Biochemist: The target is a PqqD family protein from Oceanospirillaceae: MNPDSPHWVPSLAPGIRLYFDDQSRRWVVKAPQQVVFLDPLSLDVLRACDGDRSLMQIALYMDALEHRPGRAWLEVVSDVVRHFESRGMLRCRLASSVLALTGR

The starting binder is an antibody Fv, numbered sequentially along each chain: VH: QVQLVESGGGLVKPGGSLRLSCAASGFTLSKYKMNWVRQAPGKGLEWVGRISRKARGGTTDHAAPVKGRFAISRDDSENTLYLQMNSLKTEDTAVYYCTTLSFLFTKNTFVGFDVWGQGTMVTVSS VL: DIQMTQSPSSLSASVGDRVTITCRAGQSIYEFLNWYQQKPGKAPKLLIYAAFNLQSGVPSRFSGSGSGTDFTLTISSLQREDFATYYCQQFYSGWSFGGGTKVEIK

This is the structural model for those sequences.
């Protein structure tokens, strides 16, 4: 099973955006039919999901922001991305360099 | 110019103490977690410990051989990192480096921010 | 701690040779492995980050490969300035370094 592959490139799904709600003073992911409140970790990960960064690059970015004793950032990032992908709020593609490598 | 400069090394007897300093210039230390790495003469690199940013609690982590004897601290207002070394042993003899590695997004490019000091020599000998 | 086993510990090579250095992690570290070059009396310098990414300013004759537990640094055509000691370093969980590979001129 390869859900933890460092080569997936997440982006916000169509119609999904990050939004600061002034009333609640919380960041949310806003979808056409729902609003989900974000904890700081999920916010940082989702902000990095720009369709140009792989899970590896997001993990390297998060490691620069915060050290997590006893945890690997790729696992944390993968869990967050998988969670929001399962809710239809992210989509993932394989990086072009990985597609070339898999054809070796 | 981005720079880290270690100081405070020297000769000390076993059981003694030293405090190393690492002065940063050309960048803001408070934005980065920092590491100490040492290298015994003719030997490889050995991680000593790390301190997180104060914004994230300023927590420290140390390698097993130095745990309880060494303490990392930072003074972000002075742009300076410290390593307090107590109960020194001959096997602590090494060049000590302060260093950071982080990754930046700049102009569609993902780049490593790799900074090392020149090192300071600590010699523990009777 | 994640143990890093680096081999060979030293090698001799001529200018123009292809040089291969290997590093094995005691558990999967995915691609969270860096390669450093260190010349005598100098601090280490980052060459390759995250298994295969070339650091800015590093010549393209350097390349990295591998994933999981087995990693390779390759110098495609050795130059005089490449005689140095090379270290792998995992950063998946804390930091730890391989024992180093000294590359000497034959």
């Amino acid at each position: 099973m390869n859900p933890d592959s460092p080569h997936w490139v997440p982006s916000l799904a169509p119609g999904i955006r990050l939004y600061f709600d002034d009333q609640s003073r919380r960041w949310v992911v806003k979808a056409p039919q729902q609003v989900v409140f974000l904890d700081p970790l999920s916010l940082d990960v989702l902000r990095a999901c720009d369709g140009d960064r792989s899970l590896m690059q997001i993990a390297l970015y998060m490691d620069a922001l915060e050290h997590r004793p006893g945890r690997a950032w790729l696992e944390v990032v993968s869990d967050v991305v998988r969670h929001f992908e399962s809710r239809g709020m992210l989509r993932c593609r394989l990086a072009s360099s990985v597609l070339a490598l898999t054809g070796r | 110019q981005v720079q880290l400069v270690e100081s405070g090394g020297g000769l000390v007897k076993p059981g003694g103490s030293l405090r190393l300093s690492c002065a940063a210039s050309g960048f803001t230390l408070s934005k980065y977690k920092m590491n100490w790495v040492r290298q015994a003469p003719g030997k490889g690199l050995e991680w000593v410990g790390r301190i997180s940013r104060k914004a994230r609690g300023g927590t420290t982590d140390h390698a097993a051989p130095v745990k309880g004897r060494f303490a990392i601290s930072r003074d972000d207002s002075e742009n300076t990192l410290y390593l307090q070394m107590n109960s020194l042993k001959t096997e602590d003899t090494a060049v000590y480096y302060c260093t950071t590695l982080s990754f930046l997004f700049t102009k569609n490019t993902f780049v490593g921010f790799d900074v090392w000091g020149q090192g300071t020599m600590v010699t523990v000998s009777s | 701690d994640i143990q890093m086993t680096q081999s060979p510990s030293s090698l001799s090579a001529s200018v123009g040779d292809r040089v291969t250095i290997t590093c094995r992690a005691g558990q999967s570290i995915y691609e969270f492995l860096n390669w450093y070059q260190q010349k005598p009396g100098k601090a280490p310098k980052l060459l390759i980050y995250a298994a295969f990414n070339l650091q800015s300013g590093v010549p393209s004759r350097f390349s990295g490969s591998g994933s999981g537990t087995d990693f390779t640094l390759t110098i495609s055509s050795l130059q005089r300035e490449d005689f140095a000691t090379y270290y792998c370093q995992q950063f998946y969980s804390g930091w730890s370094f391989g024992g180093g590979t000294k590359v000497e001129i034959k």

Where do they meet?

Structural biologist: Mainly on the target's helical surface from M56 to L65, the following loop and the helix around L74, with P6 and H7 alongside. The heavy chain meets target L60 and the stretch from D63 to H67, while light CDR1 covers target M56 and L74. These structures and all the binding effects are computed predictions, not measurements.

Biochemist: Heavy F103 in CDR3 rests against target L60. Is F103I expected to increase affinity?

Structural biologist: Yes, an increase is expected, and this becomes the current lead. Isoleucine keeps the L60 contact, so a branched aliphatic side chain may simply fit that leucine better than a flat ring.

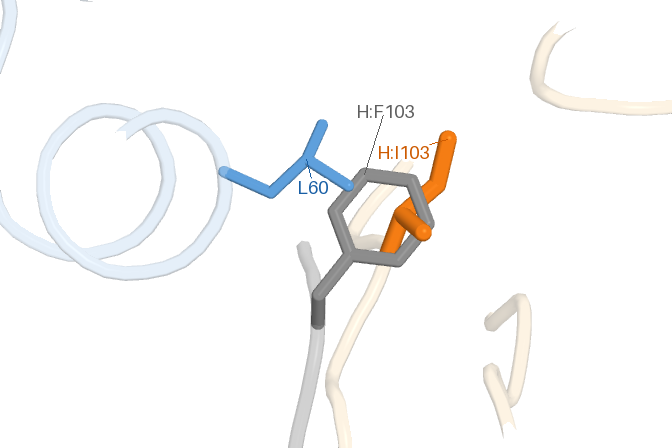
Heavy F103I beside target L60, with the old side chain gray, the new one orange and the target blue. Only one of the repeated predictions is pictured each time, with dashes for its possible hydrogen bonds; the text counts only contacts that most of the models share.

Biochemist: Heavy K33 in CDR1 forms a salt bridge with target D63 and hydrogen-bonds to its backbone, while heavy I103 meets target L60. Does K33P+I103L weaken or strengthen the association?

Structural biologist: It is predicted to weaken it, so the lead stands. Proline only grazes target A64, and leucine hardly reaches L60. Losing the charge pair is a likely cause, though the looser packing could contribute.

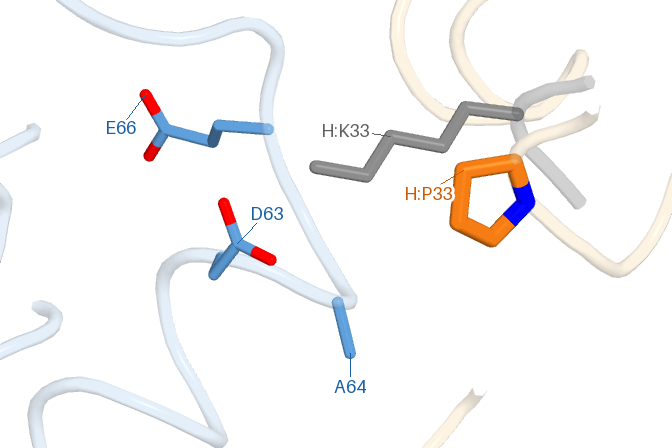
Heavy K33P with target D63, A64 and E66.

Biochemist: In light CDR1, Y30 lies against target P6 and L74, and E31 hydrogen-bonds to target H7 and touches M56. Briefly, Y30I+E31M and binding?

Structural biologist: Predicted binding is severely impaired, and neither substitution is kept. No reliable pose emerges, so I can only suspect the loss of the ring, the hydrogen-bonding carboxylate, or both.

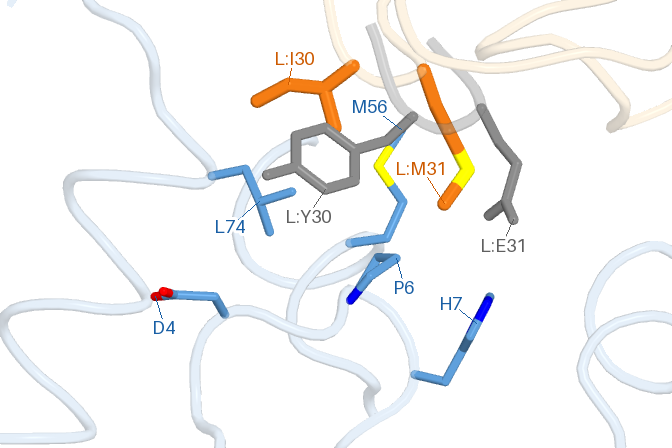
Light Y30I+E31M with target D4, P6, H7, M56 and L74.

Biochemist: Heavy R53 in CDR2 touches target L65 and hydrogen-bonds to its backbone. Heavy F110 in CDR3 covers target Q57 and L60. Is R53L+F110L worse at binding than the current lead?

Structural biologist: No, it is predicted to be better, and it takes the lead. Heavy L53 still meets target L65, without the hydrogen bond, while heavy L110 only brushes Q57 and L60. A nonpolar partner may suit L65, but the two substitutions cannot be credited separately.

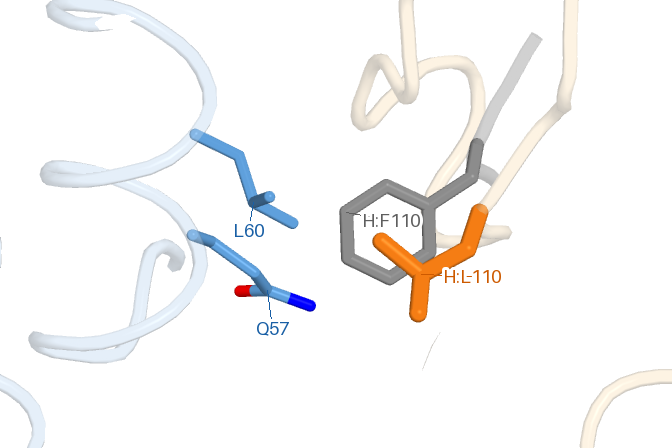
Heavy F110L with target Q57 and L60.

Biochemist: Is light Y30H, changing the ring against target P6 and L74, likely to hurt the interaction?

Structural biologist: No, predicted binding stays about the same, and the lead keeps tyrosine. Histidine retains the L74 contact but not P6, suggesting that a smaller polar ring is enough here.

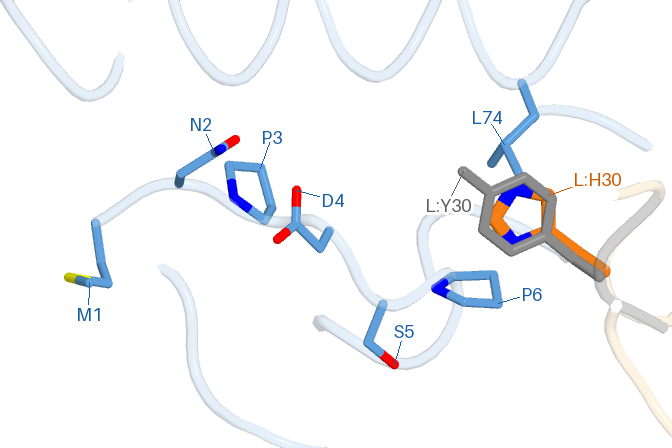
Light Y30H with target residues including D4, P6 and L74.

Biochemist: Heavy K33 pairs with target D63 and now also touches H67, which heavy T59 in CDR2 just grazes. Would K33R+T59R outcompete the current lead?

Structural biologist: No, it is predicted to lose badly and is dropped. Without a dependable pose, contacts cannot explain why. Arginine preserves the charge at heavy 33, but two bulky cations might crowd the area around target H67.

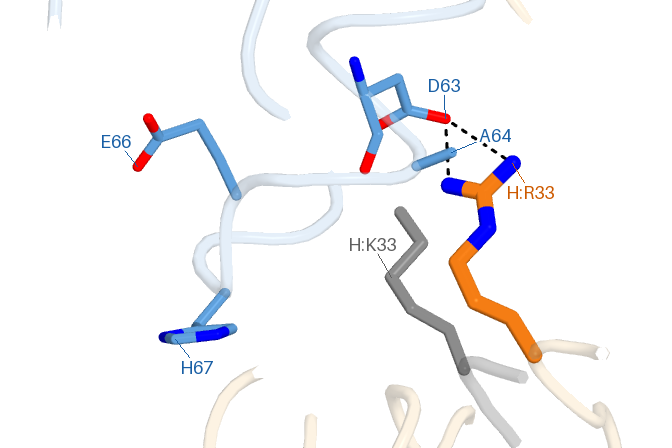
Heavy K33R with target D63, A64, E66 and H67.

Biochemist: Light Y30 meets target P6 and L74, and nearby light F32 sits on target M56, A59, L60 and L74. Is Y30F+F32N expected to raise affinity?

Structural biologist: No, a large decrease is expected, with no trustworthy pose, so the lead is unchanged. Small, polar asparagine is probably a poor match for that hydrophobic patch, although losing the tyrosine hydroxyl may also matter.

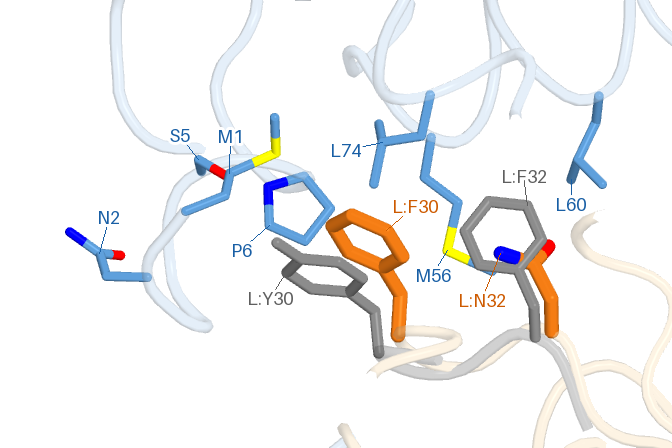
Light Y30F+F32N laid onto the earlier design's pose, with target residues including P6, M56, L60 and L74.

Biochemist: Light F52 in CDR2 has no consistent target contact, unlike light Y30 on target P6 and L74. Does Y30M+F52Y weaken or strengthen the association?

Structural biologist: It greatly weakens the predicted association and is discarded. The pose is uncertain. Since light 52 is peripheral, I suspect the exchange of a rigid ring for flexible methionine, though this pair does not isolate it.

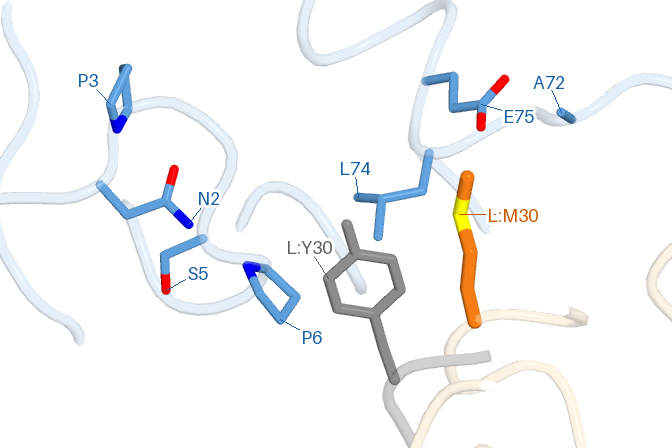
Light Y30M with target residues including P6, A72, L74 and E75.

Biochemist: Heavy L53 rests on target L65, and light Y30 on target P6 and L74. In brief, what does heavy L53I + light Y30L do to binding?

Structural biologist: It sharply impairs predicted binding, leaving no reliable pose, and the lead holds. Light 30 may need a polar aromatic ring: histidine is tolerated, whereas isoleucine, phenylalanine, methionine and leucine all accompany large losses. Each of those comes with a second substitution, however.

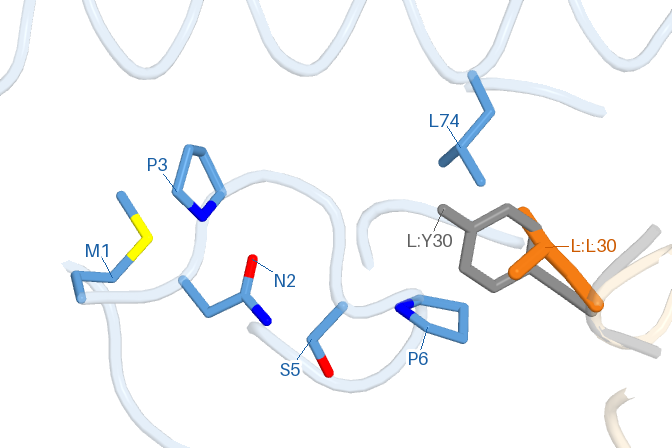
Light Y30L with target residues including S5, P6 and L74.

Biochemist: Heavy K33 engages target D63 and H67, and heavy F105 in CDR3 lies against target R53 and Q57. Is K33I+F105Y a worse binder than the current lead?

Structural biologist: Yes, it is predicted to be worse and is set aside. Isoleucine meets target A64, and tyrosine adds target D52 to the existing contacts. The pose shifts, with heavy R50 taking over the D63 salt bridge. Despite some other new contacts, packing is lost between heavy R56 and target E66, light E31 and target M56, and light Y92 and target E75. The lysine may help hold both chains in register.

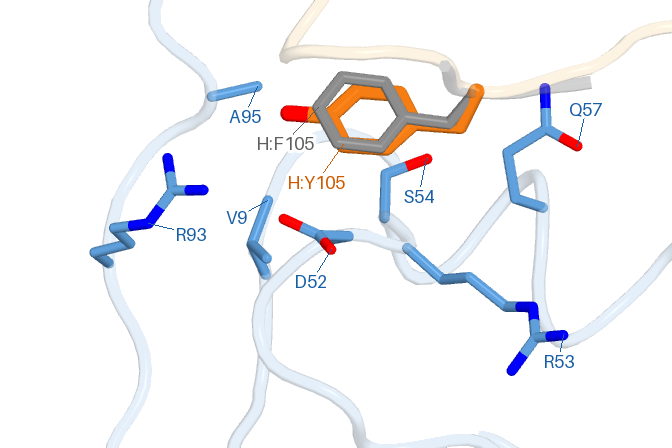
Heavy F105Y, with the old binder laid onto the new pose and target residues including D52, R53 and Q57.

Biochemist: Starting from those same contacts, would heavy K33Y+F105K outcompete the current lead?

Structural biologist: No, it is predicted to lose by a wide margin and is not kept. Tyrosine meets target A64, and the pose again shifts, shedding the same packing elsewhere. Heavy K105 touches target D52 but sits near target R93, so repulsion between positive charges may compound the loss of heavy K33.

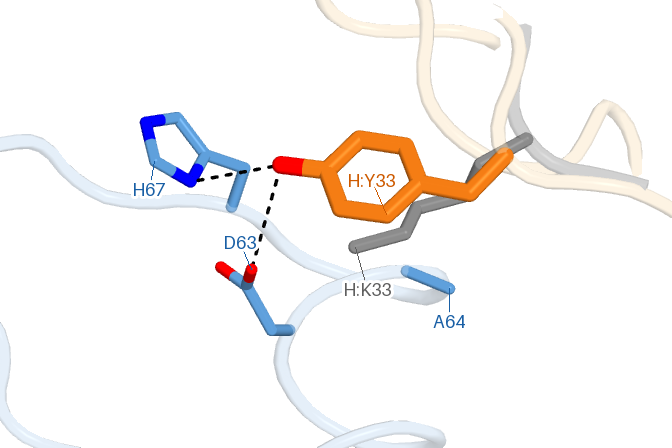
Heavy K33Y, with the old binder laid onto the new pose and target D63, A64 and H67.

Biochemist: In the CDR3 loops, heavy S102 currently has no stable contact, and light S93 touches target A72. Is heavy S102N + light S93N expected to increase affinity?

Structural biologist: Yes, a gain is expected, and both join the lead. Heavy N102 skims target A64, while light N93 reaches target R71 as well as A72. Asparagine's extra reach may fill space while staying polar, though either substitution could be responsible.

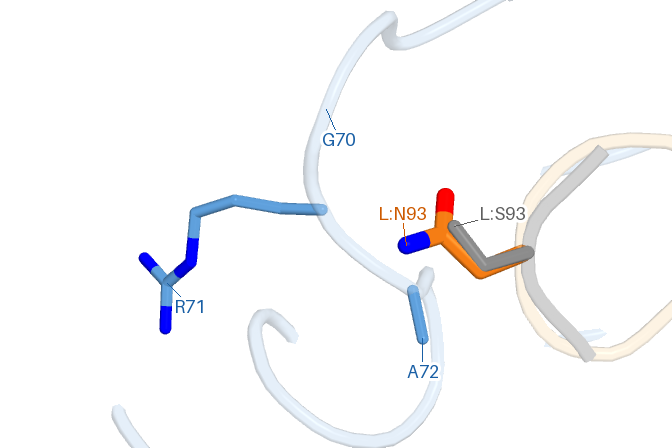
Light S93N with target G70, R71 and A72.

Biochemist: Heavy L53 now only brushes target A64 and L65, as heavy L110 does target Q57 and L60. Does L53R+L110H weaken or strengthen the association?

Structural biologist: It weakens it in the prediction, so both leucines stay. Arginine regains its packing and backbone hydrogen bond at L65, but histidine finds no lasting contact, and neighboring contacts rearrange. Restoring that bond apparently does not offset making both positions polar.

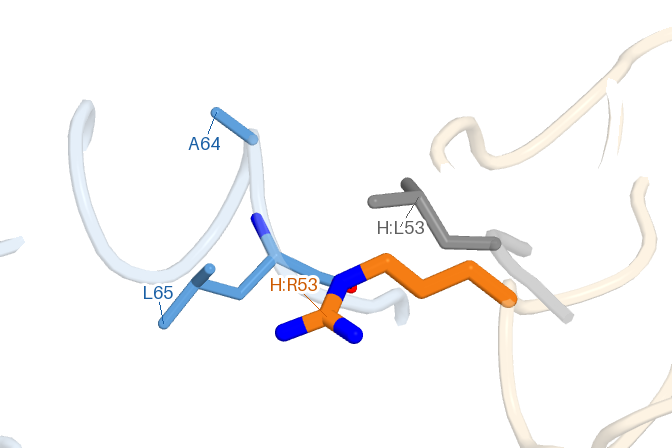
Heavy L53R with target A64 and L65.

Biochemist: Is heavy L53G alone, removing the side chain that brushes target A64 and L65, likely to hurt?

Structural biologist: Yes, it is predicted to hurt binding, and leucine remains. Glycine makes no steady contact, although light F32 gains packing against target A59 and L60. The leucine's light touch may be useful, or glycine may make the loop too flexible.

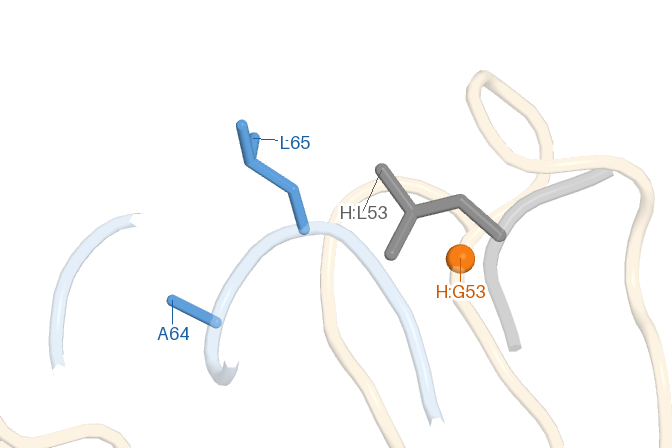
Heavy L53G with target A64 and L65.

Biochemist: Heavy R50 in CDR2 touches and hydrogen-bonds to target H67, and light F91 in CDR3 rests on target L60. Would heavy R50K + light F91I outcompete the current lead?

Structural biologist: Yes, it is predicted to, and it becomes the lead. Lysine keeps both interactions with H67. Isoleucine scarcely reaches L60, but light F32 gains contact with target A59 and L60, and heavy L110 with target Q57. The smaller side chains may together let their neighbors settle closer.

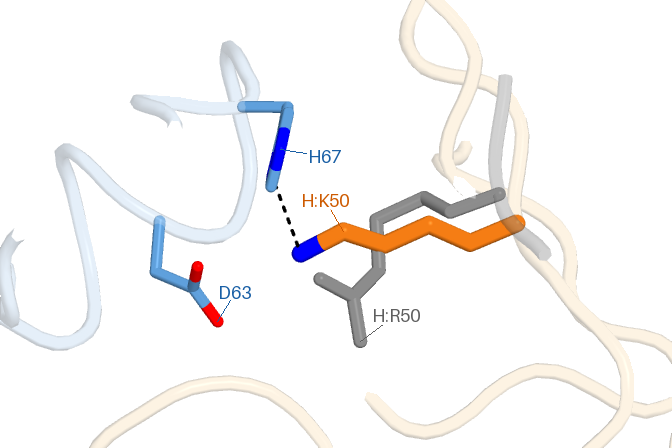
Heavy R50K with target D63 and H67.

Biochemist: Which design is best overall?

Structural biologist: That one, with far better predicted binding than the start and a confidently modelled interface. It carries heavy R50K+R53L+S102N+F103I+F110L and light F91I+S93N: VH: QVQLVESGGGLVKPGGSLRLSCAASGFTLSKYKMNWVRQAPGKGLEWVGKISLKARGGTTDHAAPVKGRFAISRDDSENTLYLQMNSLKTEDTAVYYCTTLNILFTKNTLVGFDVWGQGTMVTVSS VL: DIQMTQSPSSLSASVGDRVTITCRAGQSIYEFLNWYQQKPGKAPKLLIYAAFNLQSGVPSRFSGSGSGTDFTLTISSLQREDFATYYCQQIYNGWSFGGGTKVEIK

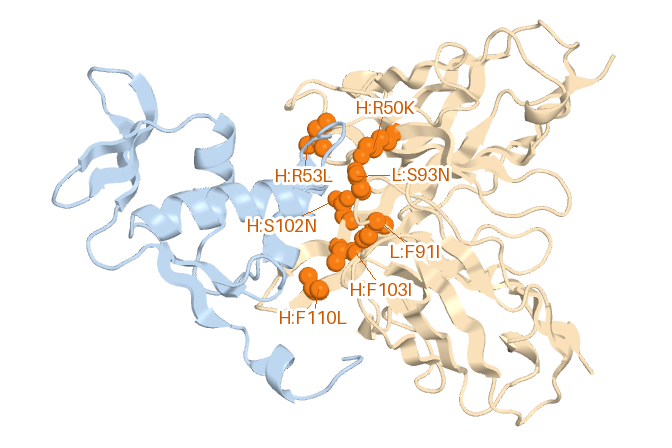
The whole final complex, with the target pale blue, the binder pale orange and the side chains that differ from the start as orange spheres.

Biochemist: What does this target want from a binder?

Structural biologist: The predictions favor a hydrophobic center, with aromatic light F32 over target M56, A59, L60 and L74, branched heavy I103 against target L60, and heavy L53 beside target L65. Around it they favor matched polar partners: heavy K33 for target D63, heavy R56 for target E66, heavy K50 for target H67, light E31 for target H7 and light Y92 for target E75. Light 30 does best as tyrosine or histidine.

They disfavor glycine at heavy 53 and, on the less certain evidence of paired substitutions, replacing heavy K33, removing the polar ring at light 30, making light 32 small and polar, or placing a positive charge at heavy 105. Bulk is not always rewarded: near target L60, the favored design trades phenylalanines at heavy 103, heavy 110 and light 91 for smaller aliphatic side chains.